# Substitutions in a minibinder for a sigma factor region 4 protein

The target is an RNA polymerase sigma factor 70 region 4 type 2 domain-containing protein from Actinomycetota.

Target sequence: MITATGVMDDEQVYRLYARELTEYATTLVGPFDAADVVTEACLRAFGSKEWPRVTNQRAYLYRTVFTVANDHHRSTLSRRLREIRAAERVEVAPVEIDVDVLAAVERLSVQQRAAVYLTYWADLTPDDVAERMGVSVGAVKRHLARARKRLGEWLA

Starting binder: MSAKEIALIFAQYFQKRIQEAKKEVKKLLKKSKNNKKKQKKLKKLEKELDDVEEFFDEKKEKIFKNS

Predicted structure:
Amino acid sequence: MITATGVMDDEQVYRLYARELTEYATTLVGPFDAADVVTEACLRAFGSKEWPRVTNQRAYLYRTVFTVANDHHRSTLSRRLREIRAAERVEVAPVEIDVDVLAAVERLSVQQRAAVYLTYWADLTPDDVAERMGVSVGAVKRHLARARKRLGEWLA
Amino acid sequence: MSAKEIALIFAQYFQKRIQEAKKEVKKLLKKSKNNKKKQKKLKKLEKELDDVEEFFDEKKEKIFKNS
């Protein structure tokens, strides 16, 4: 059933945004989990009481992806930390400098990854980034600063 | 590090992670030849990984050109 001209149904909205949402989710939770995060986010958004009144569907979907990713990442991180701690005594190999930089990216939080992606790859203003993360502009700036510090000492 | 260097490090990191994921998916496809449902899911994932890899490759190129 097709809605009135200019109003997309949920399946059409999903098709329009799923690829870019998957690209975003990949930076938040990695390539194996991204599709599941996007699927859950879309199902949550489309079933929300707010959805019929959402004026910016794209921003709402980005915010929902961020929320799902943050919940998913927190649970997965807790399990991985327990596994890492259990295996830590077995692995003693030294890490090269380039591997250390890549490991620093691995340790960035979902919030820090979202701020970097939305700011530098999506070219959004701090206000637009804050909207998509559901936080203040000040929080966005702090996430960016912490990401920069973690990735290196290059910002004076 | 400049903003451009941060973006490049992210692109390089996720490009590497996607390539590793693609290798693992190919191994799983070989191990699951007798399971049509698993084959379908793995082929869909492989396509999505190819699409995301293309996105990161394009982003990396644009950052280098603007450097």
């Amino acid at each position: 059933m097709i809605t009135a001209t200019g109003v997309m149904d949920d399946e059409q909205v999903y098709r329009l945004y799923a690829r870019e949402l998957t690209e975003y989710a990949t930076t938040l939770v990695g390539p194996f989990d991204a599709a599941d995060v996007v699927t859950e986010a879309c199902l949550r958004a489309f079933g929300s009481k707010e959805w019929p009144r959402v004026t910016n569907q794209r921003a709402y979907l980005y915010r929902t992806v961020f929320t799902v990713a943050n919940d998913h990442h927190r649970s997965t991180l807790s399990r991985r930390l327990r596994e890492i701690r259990a295996a830590e005594r077995v692995e003693v190999a030294p890490v090269e400098i380039d591997v250390d930089v890549l490991a620093a990216v691995e340790r960035l939080s979902v919030q820090q990854r979202a701020a970097v992606y939305l700011t530098y790859w999506a070219d959004l203003t701090p206000d637009d980034v804050a909207e998509r993360m559901g936080v203040s502009v000040g929080a966005v700036k702090r996430h960016l600063a912490r990401a920069r510090k973690r990735l290196g000492e290059w910002l004076a | 590090m400049s903003a451009k260097e941060i973006a490049l490090i992210f692109a390089q990191y996720f490009q590497k992670r996607i390539q590793e994921a693609k290798k693992e998916v190919k191994k799983l496809l070989k191990k699951s030849k007798n399971n049509k449902k698993k084959q379908k899911k793995l082929k869909k994932l492989e396509k999505e990984l190819d699409d995301v890899e293309e996105f990161f490759d394009e982003k990396k190129e644009k950052i280098f050109k603007n450097s």

Every structure and binding effect described here is computed, not measured.

## K59W

Is the K59W candidate predicted to bind more strongly or more weakly than the baseline, the best design so far? More weakly. Binder K59, on helix 2, rests against target W121 and hydrogen-bonds to its backbone. With tryptophan, no reliable pose emerges, perhaps because a rigid ring cannot reproduce lysine's flexible reach.

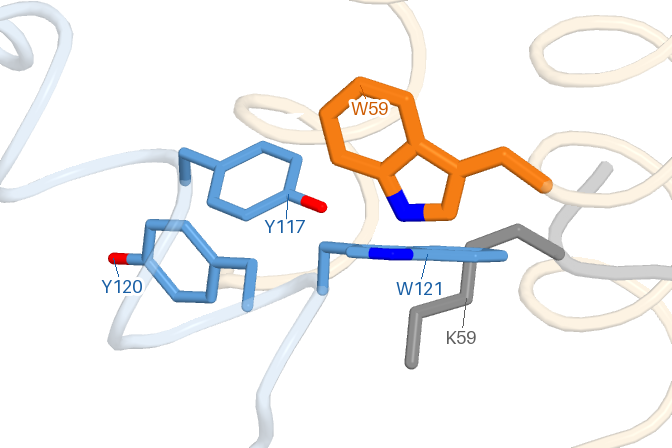
K59W beside target Y117, Y120 and W121, with the old side chain in gray, the new one in orange and target residues in blue. In every panel, a dashed line is a polar contact in that particular model; the text goes by what most predictions agree on, which may be fewer bonds.

## A3L

What happens to predicted binding when the binder carries A3L? It probably deteriorates. A3, at the start of helix 1, sits against target Y120. Leucine leaves the binder's placement uncertain, suggesting little room beside that ring.

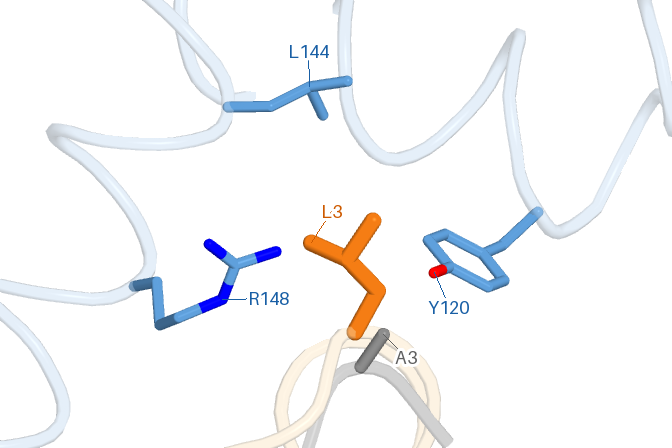
A3L with target Y120, L144 and R148.

## A21N

Would A21N make predicted binding weaker or stronger? Weaker, most likely. Binder A21, on helix 1, nestles against P31 and F32 in a target loop. The candidate finds no convincing pose, plausibly because a larger, polar amide suits this nonpolar spot poorly.

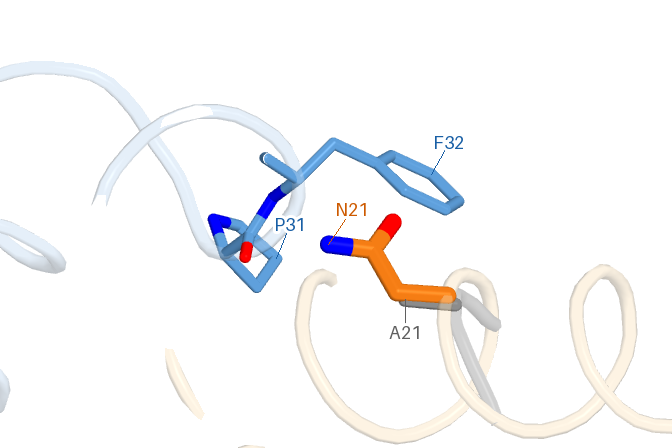
A21N laid onto the earlier design's pose, with target P31 and F32.

## A21E

Is A21E modelled as a stronger binder than the baseline, or a weaker one? A weaker one. Glutamate replaces the methyl group facing target P31 and F32 with a charged chain, and the pose is again unresolved. Both substitutions point to a preference for something small and nonpolar.

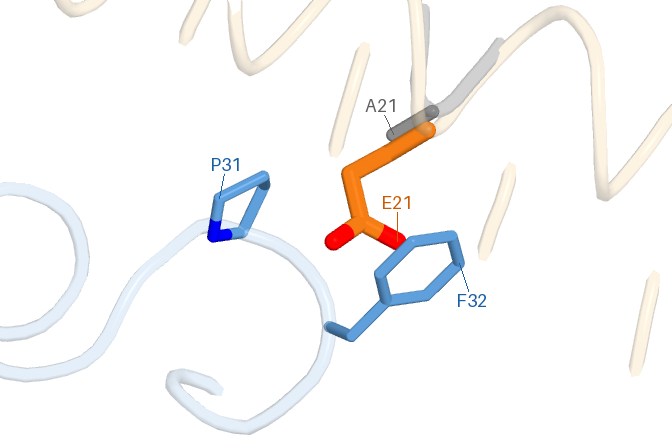
A21E laid onto the earlier design's pose, with target P31 and F32.

## F14H

How does predicted binding respond to F14H? It probably worsens. Binder F14, on helix 1, lies against target T27. Histidine keeps a ring but yields no dependable complex, so phenylalanine's larger, greasier surface may matter.

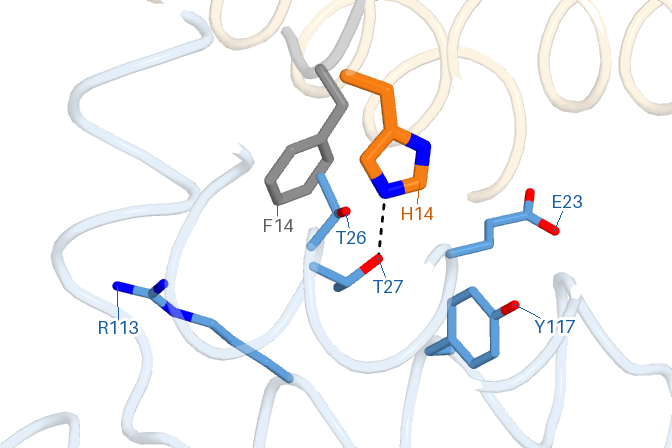
F14H with target E23, T26, T27, R113 and Y117.

## L49I

Would the L49I candidate be expected to bind more weakly or more strongly? More strongly, most likely. On helix 2, leucine leans on target P31, whereas isoleucine only grazes it. Elsewhere, binder K16 meets target L102, and binder E24 gains packing and a salt bridge with target R85. The benefit may therefore come from a shift in how the binder sits. L49I joins the baseline.

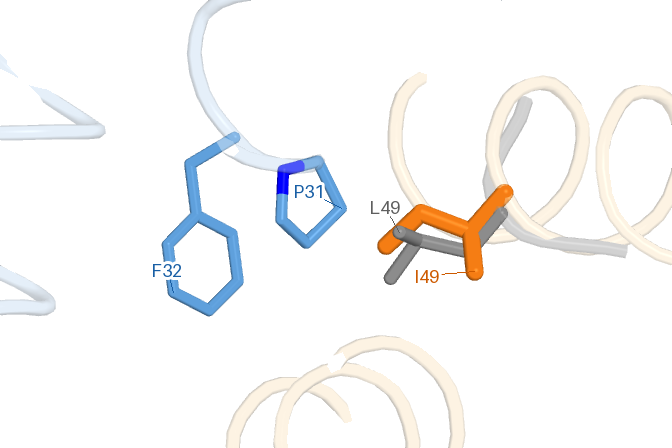
L49I with target P31 and F32, the old binder laid onto the new pose.

## F56L

Which describes F56L in the prediction, a stronger binder or a weaker one? A far weaker one. F56, on helix 2, presses against target W121, and with leucine no trustworthy pose remains. Leucine is also hydrophobic, so the size or flat face of the ring probably counts.

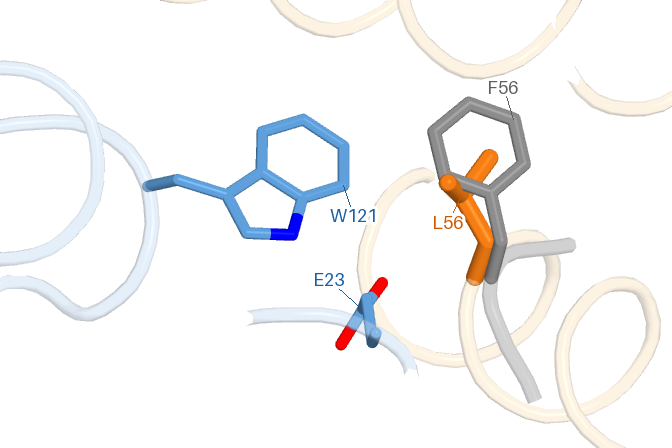
F56L with target E23 and W121.

## R17N

What does R17N do to modelled binding? It probably improves it. Binder R17, on helix 1, touches target P31 and L102 and forms a salt bridge with target E106, but lies near the target's positive R113. Asparagine keeps only the P31 contact. Meanwhile binder I49 settles onto P31, and binder E24 loses its packing against target R85.

Relief from charge repulsion may outweigh the lost salt bridge. R17N is carried forward alongside L49I.

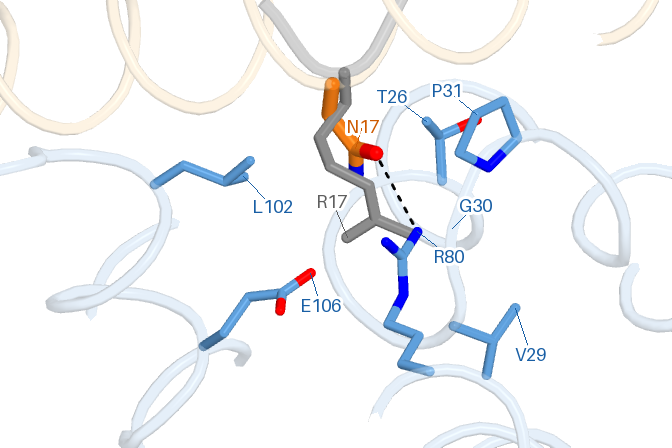
R17N with target T26, V29, G30, P31, R80, L102 and E106.

## K60L

Would K60L weaken or strengthen predicted binding? Most likely weaken it, and greatly. Lysine and leucine at this helix 2 position both touch target W121. However, binder F10 moves from W121 to target V116, and binder L28 picks up target I84 and E88. Losing F10's aromatic partner may be costly, though the local contacts do not explain the shift.

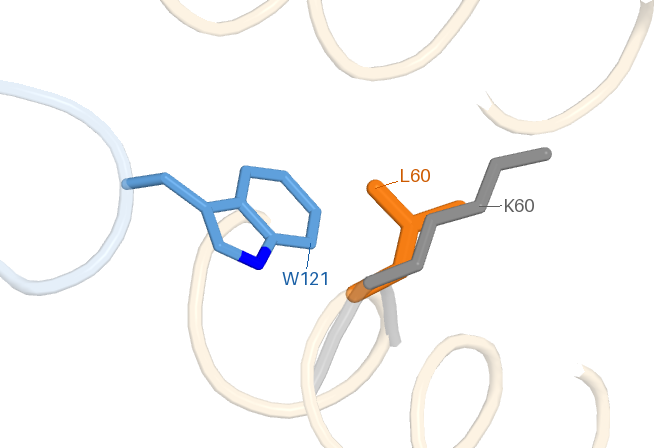
K60L with target W121.

## N17D

Is the N17D candidate computed to be a stronger binder or a weaker one? Much weaker. Aspartate touches target P31 just as asparagine does, but binder F10 trades target W121 for V116, and binder F14 trades target E23 for T27. With asparagine outperforming both arginine and aspartate, this position seems to favor a neutral side chain, perhaps because target charges of both signs lie nearby.

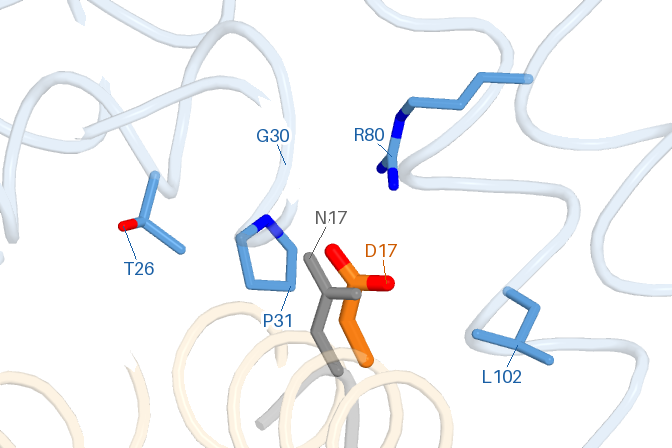
N17D with target T26, G30, P31, R80 and L102.

## I9Q

What becomes of predicted binding with I9Q? It probably falls sharply. Binder I9, on helix 1, makes a hydrophobic contact with target L155. With glutamine the binder cannot be placed with confidence, as might be expected when a polar group faces an oily surface.

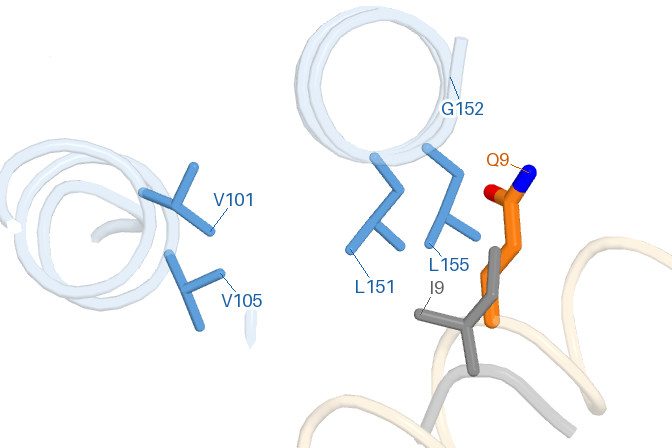
I9Q with target V101, V105, L151, G152 and L155.

## I49Y

Would I49Y be modelled as weaker or stronger than the baseline? Far weaker, most likely. Tyrosine exchanges isoleucine's packing against target P31 for a hydrogen bond to its backbone. Binder L45 loses target F32, and binder F10 leaves target Y117 and W121 for V105, L108 and R113. The bulky ring appears to displace the binder, at a cost the hydrogen bond does not repay.

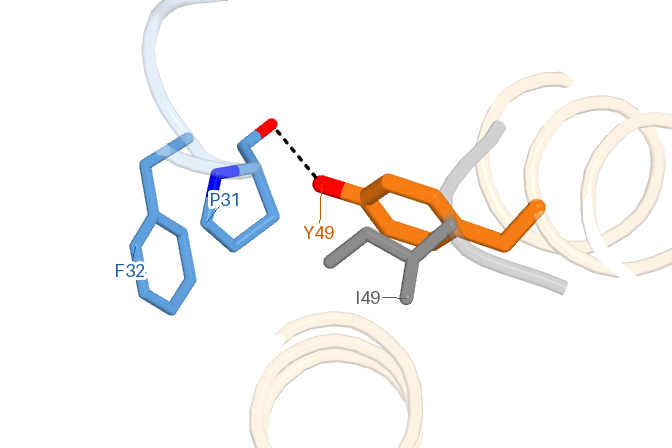
I49Y with target P31 and F32.

## K38L

Does the prediction make K38L a stronger binder or a weaker one? A much stronger one. Neither lysine nor leucine at this helix 2 position keeps a lasting contact with the target. Elsewhere, target R85 gains a hydrogen bond from binder N17 and a salt bridge with binder E20, while binder E24 meets target I84.

The effect looks indirect. Leucine may steady the helix, but the contacts do not establish a cause. K38L enters the baseline.

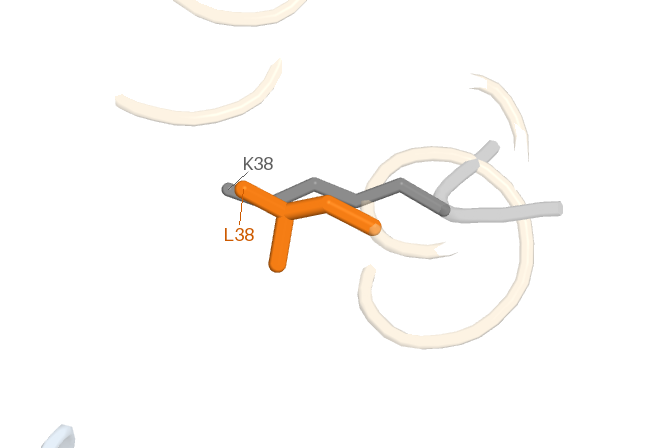
K38L, with no target residue close enough to draw.

## V52T

What happens to computed binding with V52T? It probably stays level. Binder V52, on helix 2, touches target T22 and E23, while threonine keeps only T22. Binder I9 gains target V101, and binder N17 loses target L102. Threonine's similar shape may explain the tolerance, and the baseline keeps valine.

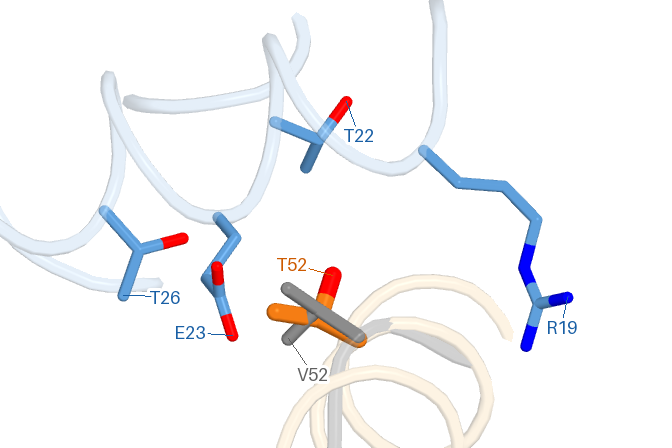
V52T with target R19, T22, E23 and T26.

## Q19K

Would Q19K be expected to bind more weakly or more strongly? Probably neither. This helix 1 position has no persistent target contact with either residue, so the added charge presumably faces solvent. Glutamine stays.

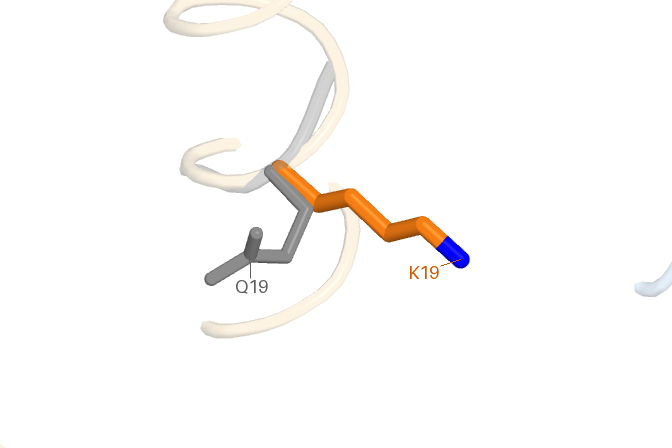
Q19K, with no target residue near enough to show.

## L28F

Is L28F predicted to be a stronger binder than the baseline, or a weaker one? A far weaker one. Binder L28, late in helix 1, lies against target R80. An aromatic ring can pair well with arginine, but this candidate has no credible pose, suggesting that the ring does not fit.

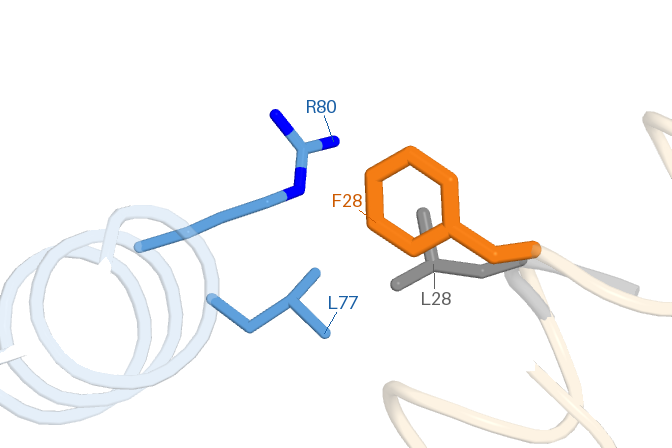
L28F laid onto the earlier design's pose, with target L77 and R80.

## What this target wants from a binder

The best design combines L49I, R17N and K38L. It is predicted to bind far better than the start, with a confidently modelled interface.

Final binder: MSAKEIALIFAQYFQKNIQEAKKEVKKLLKKSKNNKKLQKKLKKLEKEIDDVEEFFDEKKEKIFKNS

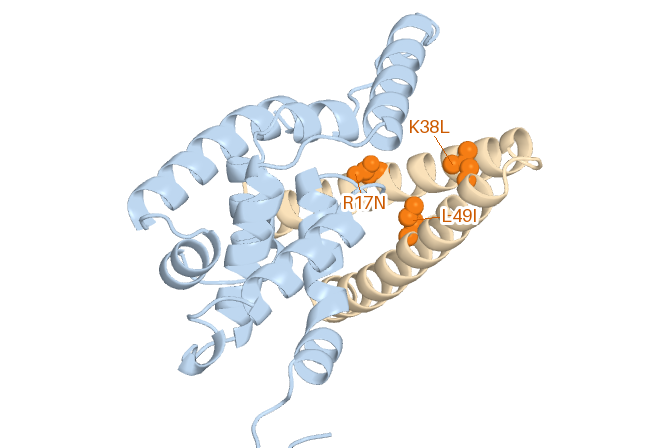
The final complex, with the target in pale blue, the binder in pale orange and side chains that differ from the start as orange spheres.

The predictions favor surrounding target W121 with binder F10, A11, F56, K59, K60, I63 and F64. Of those tested, position 56 prefers its aromatic ring, and 59 and 60 prefer lysine to the hydrophobic replacements tried. Nearby, they favor a small residue at binder position 3 against target Y120, a hydrophobic one at 9 against target L155, and phenylalanine at 14 against target E23 and T26.

At the target's P31 and F32 loop, the models favor a small nonpolar side chain at binder position 21, isoleucine at 49 and neutral asparagine at 17. Salt bridges flank this core, joining binder K16, E20, E24 and E58 to target D100, R85, R80 and R19 respectively, though none of these is tested directly. Away from the interface, leucine is favored at 38, while 19 tolerates lysine. Position 52 accepts threonine despite touching the target.

The predictions argue against extra bulk at binder positions 3, 28, 49 and 59, more polar side chains at 9, 14 and 21, and charge at 17. They also suggest watching the whole interface, since the candidates that draw binder F10 away from target W121 all fare far worse.